# Fitting an antibody to ribosomal protein uS9

The surface this antibody covers is a patch of helices and loops where charged side chains lie among leucines and other nonpolar groups. It belongs to bacterial uS9, a protein of the small ribosomal subunit.

Target sequence: MTKTIEKESKNKEELINFKGKFIAAIGRRKTAGAQVRLYKNGAGIITINQQKISQYLPTDYLRAVVSQPLKLTGHLKDLDFSIVAKGSGKKSQAEAMRHGIARALILLDKELKPVFKPKGWLTRDSRKKERKKPGLKKARRAPQWAKR

Starting antibody Fv: VH: DVQLQESGPSLVKPSQTLSLTCSVTGDSEKVNVLSWIRKFPGNRLEYMGYVNRGGNTEYNPSLKSRISITRDTSKNQYYLDLNSVTTEDTATYYCANDRSNYWGQGTLVTVSA VL: DIVLTQSPATLSVTPGNSVSLSCRASQSVGLTLHWYQQKSHESPRLLIKFARSRLSGIPSRFSGSGSGTDFTLSINSVETEDFGMYFCQQRSELPETFGGGTKLEIK

Backbone model:
Amino acid sequence: MTKTIEKESKNKEELINFKGKFIAAIGRRKTAGAQVRLYKNGAGIITINQQKISQYLPTDYLRAVVSQPLKLTGHLKDLDFSIVAKGSGKKSQAEAMRHGIARALILLDKELKPVFKPKGWLTRDSRKKERKKPGLKKARRAPQWAKR
Amino acid sequence: DVQLQESGPSLVKPSQTLSLTCSVTGDSEKVNVLSWIRKFPGNRLEYMGYVNRGGNTEYNPSLKSRISITRDTSKNQYYLDLNSVTTEDTATYYCANDRSNYWGQGTLVTVSA
Amino acid sequence: DIVLTQSPATLSVTPGNSVSLSCRASQSVGLTLHWYQQKSHESPRLLIKFARSRLSGIPSRFSGSGSGTDFTLSINSVETEDFGMYFCQQRSELPETFGGGTKLEIK
Repeated sequence: MTKTIEKESKNKEELINFKGKFIAAIGRRKTAGAQVRLYKNGAGIITINQQKISQYLPTDYLRAVVSQPLKLTGHLKDLDFSIVAKGSGKKSQAEAMRHGIARALILLDKELKPVFKPKGWLTRDSRKKERKKPGLKKARRAPQWAKR
Repeated sequence: DVQLQESGPSLVKPSQTLSLTCSVTGDSEKVNVLSWIRKFPGNRLEYMGYVNRGGNTEYNPSLKSRISITRDTSKNQYYLDLNSVTTEDTATYYCANDRSNYWGQGTLVTVSA
Repeated sequence: DIVLTQSPATLSVTPGNSVSLSCRASQSVGLTLHWYQQKSHESPRLLIKFARSRLSGIPSRFSGSGSGTDFTLSINSVETEDFGMYFCQQRSELPETFGGGTKLEIK
């Protein structure tokens, strides 16, 4: 496959719809859900609902919440993420994404689990855990659920 | 395997720009992020900064006004420029990948009049 | 900047004996503390990542422990190839910083 500098630029546009193998994980916070796909050998790009993180999350605080697991483990600059977030407001979605990213990182490298455990980023949201969804069998309302 | 190798002048005069090259050979796809680290006389190590595959950089705040790290993807080369050097910039300079499991051999740069 | 203080500065040991090298951080770094070995005329070599996780290819006599501010690198039954400098590094906060090193030398 022939690659050029021009194709690298077009690959950034194609990274919004990344191709190849990925590590999948699900994050949750209250009623918010996040379907996380982790791609190795990335350029540090995070997309959320097919938008750049800077477009989807308007504040530095929310962007920082999503990036925390990557920054703490030195993965902010070498992985790409494609995330489908749904439910609740942007704050709960950002926390759901943080949960999913942390779980994906542990699948990438199990030695990261002790780094995240003290932060509480690996536990299910206890408030969401108790919530019963009326009329749904084991289903979630996340787009990830519909894609399965 | 990946091999990293630093190159550049071994002697630089004060107020000039120190320019070094890191050449990556072998399995270059394993180097997503390239960092520069230096070791001063007396065994003190200092992290200088990095450049990633997308060209993004982050620098040690103490060097931010003087440092530039760049890359040339066609040559698998990475560059360090440190402006306005003084004798306190005398050190052995290393390039390393982000995981720091591949390091260059280091190059001693002396800043002297 | 987070200051990492390594002690002792020099540690003399007879091969076959075990040693512990200390690294103390000026503020908590959680588990984001890494250990390197540097022998004379060589580049640093990463031994332990995230305080406790030994890299592939590193002999099992090396182990790391600790969290927060106090960390230890242990070498069980030191071998002649182990002599050299040992550095700790934190990556919890920018700038990343290194300790001043411990020299492990033959007694």

Antibody residues are marked heavy or light and numbered sequentially along each chain. All structures and effects here are predicted rather than measured, so real binding may differ. Each mutant is compared with the parent sequence, the best design up to that point.

## Heavy S100->Y

Q: What happens when a serine in CDR-H3 becomes tyrosine?

A: The predicted effect is strongly negative. Heavy S100 has no lasting contact with the target, and the mutant cannot be placed with confidence. No lost contact explains this result.

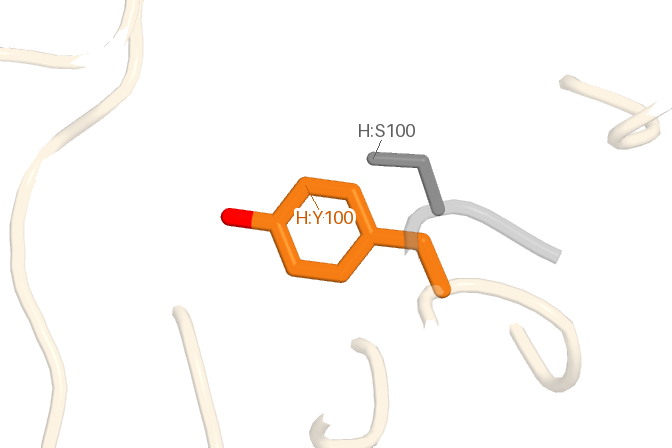
Heavy S100->Y, with the old side chain gray and the new one orange; target residues, blue in other close-ups, are too distant to appear. Throughout, dashed lines are the polar contacts of just the one model drawn; some don't hold up in repeat predictions, and the text doesn't count them.

## Light K49->H

Q: How does histidine fare in place of this framework lysine?

A: It has a large negative predicted effect. Light K49 forms a salt bridge with target D109, whereas the mutant has no reliable binding arrangement. Histidine, shorter and mostly uncharged, probably cannot maintain the pairing.

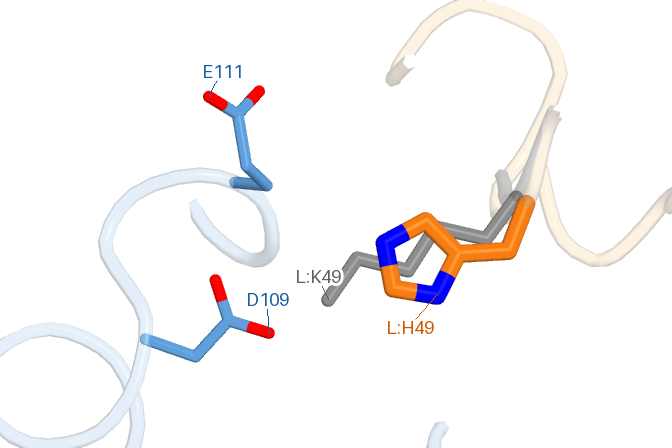
Light K49->H, laid onto the parent's pose near target D109 and E111.

## Heavy Y50->F

Q: What follows from removing this CDR-H2 tyrosine's hydroxyl?

A: The prediction is sharply negative. Heavy Y50 rests against target K77, and with phenylalanine the antibody's placement becomes uncertain. The hydroxyl seems to matter, though the packing contact does not show why.

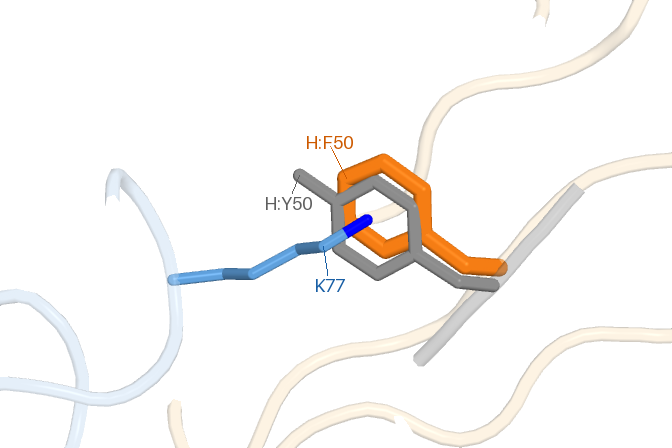
Heavy Y50->F, overlaid on the parent's pose beside target K77.

## Heavy N56->H

Q: What does histidine do further along CDR-H2?

A: Its predicted effect is negative. Heavy N56 only grazes target A43, yet the mutant yields no dependable complex. So faint a contact offers little explanation.

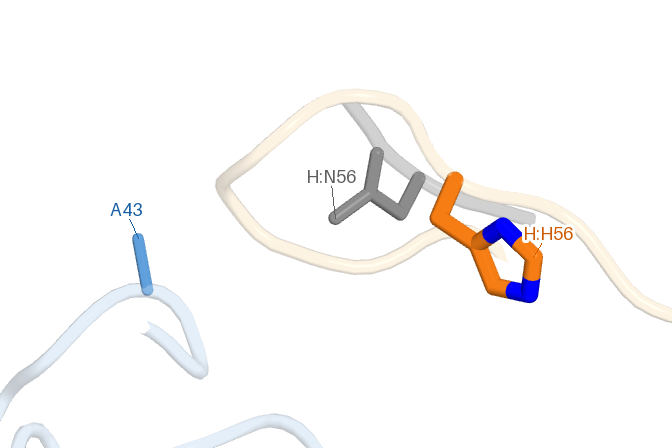
Heavy N56->H, laid onto the parent's pose near target A43.

## Heavy V33->S

Q: What if a CDR-H1 valine gives way to a small polar residue?

A: A strongly negative effect is predicted. Heavy V33 lies against target K77, while the serine mutant has no clear docking position. Valine probably suits the hydrocarbon stem of that lysine better.

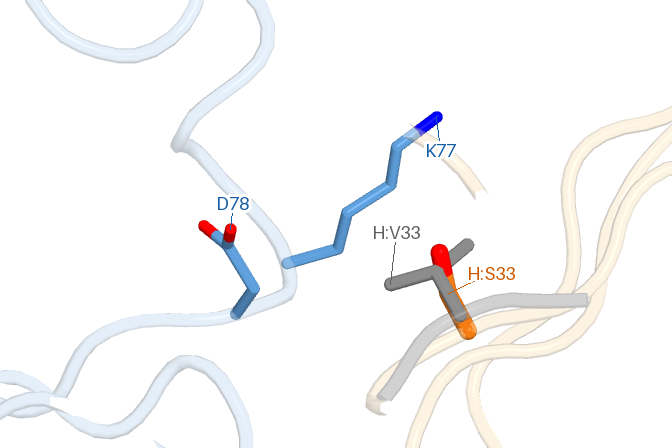
Heavy V33->S, overlaid on the parent's pose with target K77 and D78.

## Heavy N32->E

Q: How does an acidic residue fare next door in CDR-H1?

A: The computed effect is large and negative. Heavy N32 touches target D78, and glutamate leaves the complex poorly defined. Repulsion between the two acids is a plausible cause.

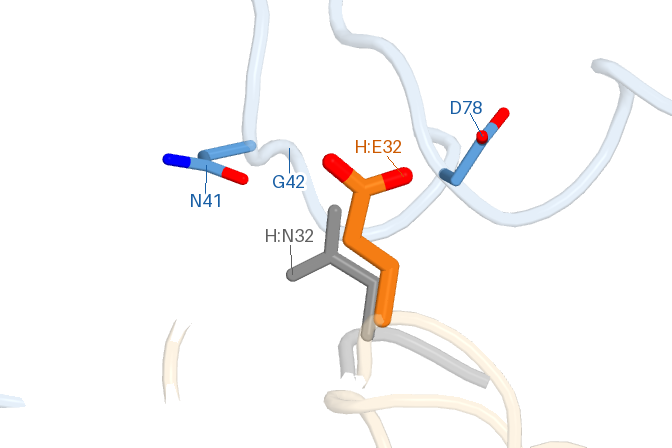
Heavy N32->E, laid onto the parent's pose near target N41, G42 and D78.

## Heavy Y50->E

Q: What happens when glutamate replaces the CDR-H2 tyrosine?

A: The predicted effect is strongly negative. Glutamate could in principle pair with target K77, which heavy Y50 contacts, but no trustworthy pose emerges. Together with the phenylalanine mutant, this suggests that both ring and hydroxyl count.

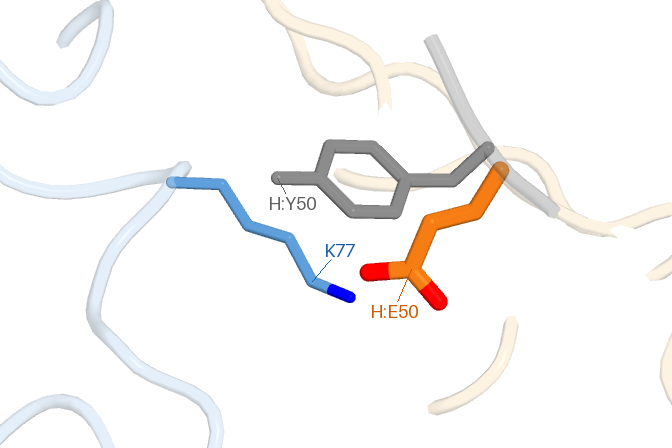
Heavy Y50->E, overlaid on the parent's pose beside target K77.

## Heavy N52->Q

Q: What comes of lengthening this CDR-H2 side chain by one carbon?

A: A large negative effect is expected. Heavy N52 hydrogen bonds to the backbone of target A43 and K77 and packs against that lysine; the mutant's placement is uncertain. Backbone partners have little freedom to move, so the amide's reach probably matters.

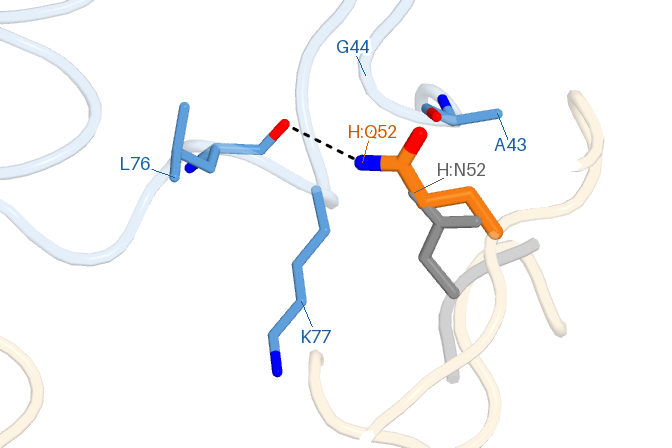
Heavy N52->Q with target A43, G44, L76 and K77.

## Heavy R53->N

Q: What if the neighboring CDR-H2 arginine becomes asparagine?

A: The predicted effect is about neutral. Heavy R53 brushes target N41, G42 and A43. Asparagine hydrogen bonds to the backbone of target N41, and heavy R99 gains a bond to the backbone of target G74. The added bonds bring no clear advantage, and the starting design remains the parent sequence.

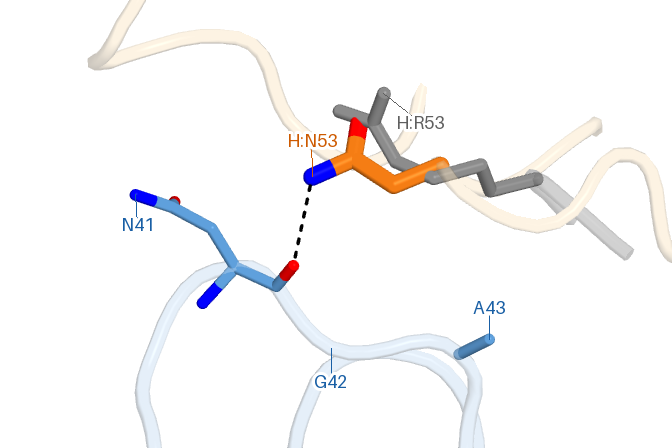
Heavy R53->N beside target N41, G42 and A43.

## Heavy N32->G

Q: What does removing this CDR-H1 side chain do?

A: The predicted effect is positive, and the substitution enters the parent sequence. Glycine gives up the asparagine's contact with target D78 and makes no steady one itself, while heavy R53 gains a hydrogen bond to target N41. Unlike glutamate, glycine adds neither bulk nor charge, which may let the neighboring loops settle against the target.

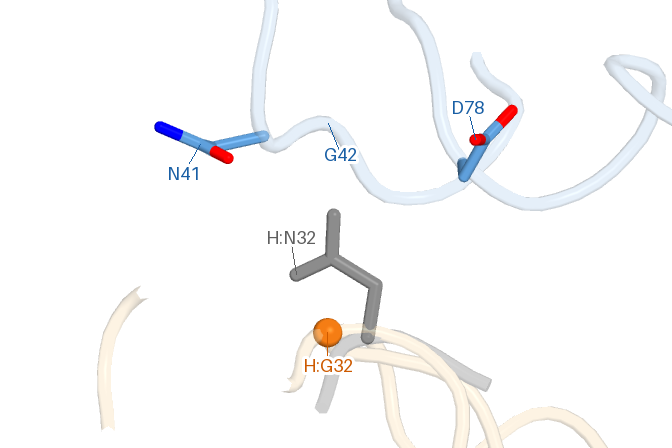
Heavy N32->G near target N41, G42 and D78.

## Light G30->D

Q: How does aspartate fare in place of a CDR-L1 glycine?

A: It has a positive predicted effect and is carried forward. Light G30 has no consistent target contact, whereas aspartate leans on target L72 and forms a salt bridge with target K119. That complementary charge probably contributes to the gain.

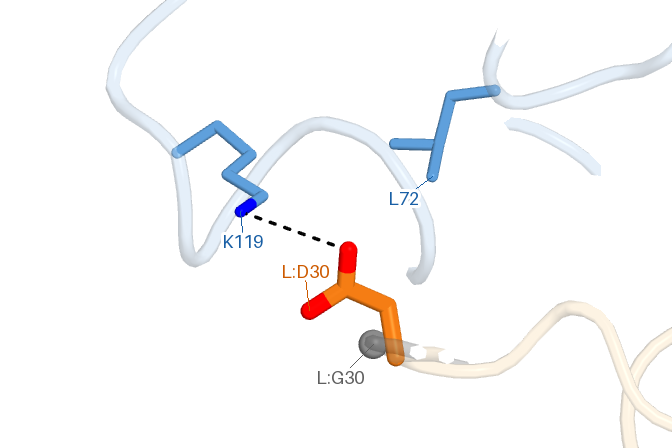
Light G30->D with target L72 and K119.

## Light T32->N

Q: What follows when an amide replaces this CDR-L1 threonine?

A: The computed effect is negative. Both residues hydrogen bond to the backbone of target L72, but in the mutant heavy R53 loses its bond to target N41. The cost may therefore come from a shift elsewhere in the interface.

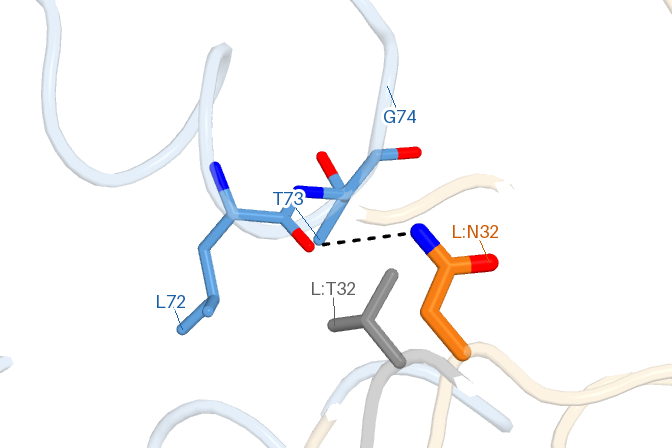
Light T32->N beside target L72, T73 and G74.

## Heavy V33->L

Q: What does a larger nonpolar residue do at this CDR-H1 position?

A: The prediction is negative. Leucine touches target K77 and D78, as valine now does, but the salt bridge from heavy D98 to target K77 disappears, along with the bond from heavy R53 to target N41. The backbone of heavy E29 gains a bond to target N41, and heavy D98 no longer sits near the like charge of target D78, but these apparently do not compensate.

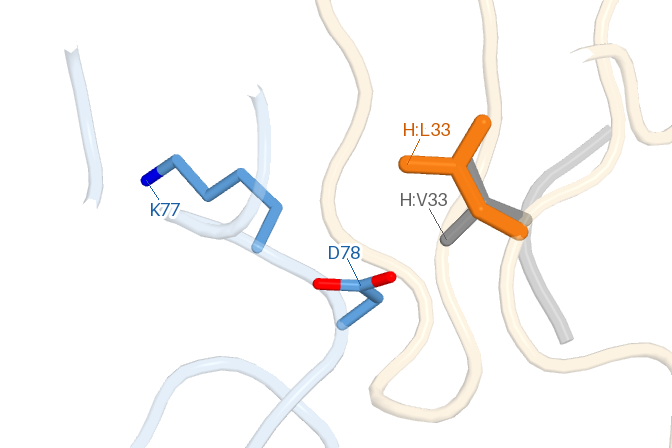
Heavy V33->L with target K77 and D78.

## Light S92->I

Q: What if a CDR-L3 serine becomes isoleucine?

A: A positive effect is predicted, and this mutant becomes the parent sequence. Light S92 scarcely reaches target K71 and L72, while isoleucine packs against both. Covering these carbon-rich side chains seems to outweigh the lost contact between light L31 and target P114.

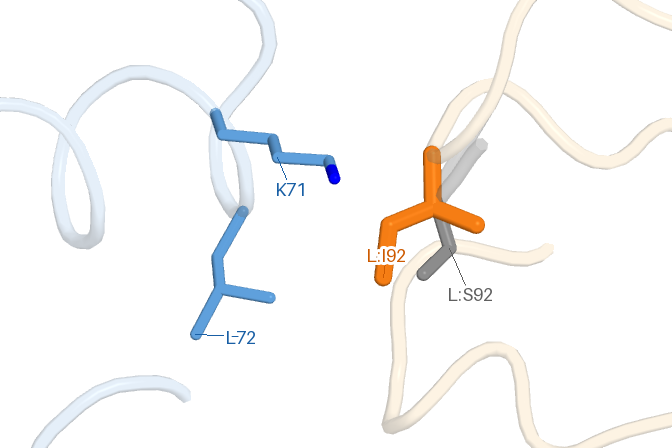
Light S92->I beside target K71 and L72.

## Heavy V33->L, with light I92 present

Q: How does the leucine substitution fare in the updated parent sequence?

A: Here the predicted effect is strongly negative. Valine contacts target K77 and D78, but leucine keeps only the lysine. Heavy D98 again loses its salt bridge and heavy R53 its bond to target N41. The heavy E29 backbone bond reappears, and light R91 no longer lies near the like charge of target K77. Read alongside the serine mutant, this suggests a position suited to valine's size and nonpolar character.

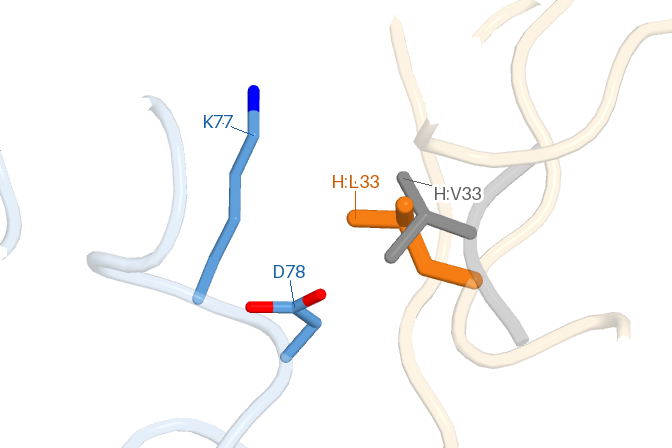
Heavy V33->L in the updated parent, with target K77 and D78.

## The resulting design

The best design carries heavy N32->G + light G30->D + light S92->I, and their combined predicted effect relative to the start is strongly positive. Its interface is modelled with confidence.

Final sequence: VH: DVQLQESGPSLVKPSQTLSLTCSVTGDSEKVGVLSWIRKFPGNRLEYMGYVNRGGNTEYNPSLKSRISITRDTSKNQYYLDLNSVTTEDTATYYCANDRSNYWGQGTLVTVSA VL: DIVLTQSPATLSVTPGNSVSLSCRASQSVDLTLHWYQQKSHESPRLLIKFARSRLSGIPSRFSGSGSGTDFTLSINSVETEDFGMYFCQQRIELPETFGGGTKLEIK

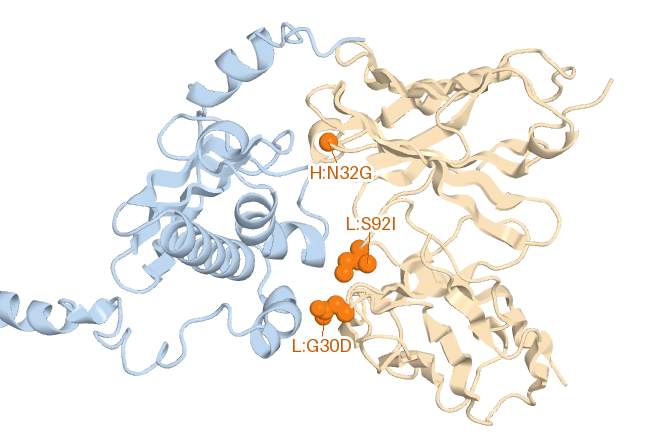
The whole final complex, with the target pale blue, the antibody pale orange and side chains that differ from the start as orange spheres.

## What this target wants from a binder

The predictions favor a close fit around target K77: valine at heavy 33, tyrosine at heavy 50, a short amide at heavy 52 to bond with the backbone, and the salt bridge from heavy D98. Nearby, they prefer glycine at heavy 32.

On the light chain, they favor complementary charges, with light D30 meeting target K119 and light K49 meeting target D109 and E111. They also favor a nonpolar side chain at light 92 against target K71 and L72, and threonine over asparagine at light 32. Light L31 and F50 add packing around target V115, and light E93 pairs with target K71, though no mutant tests these three.

The predictions argue against an acid at heavy 32 beside target D78, bulky rings at heavy 56 or 100, weakening the charge at light 49, and reshaping the side chains that enclose target K77.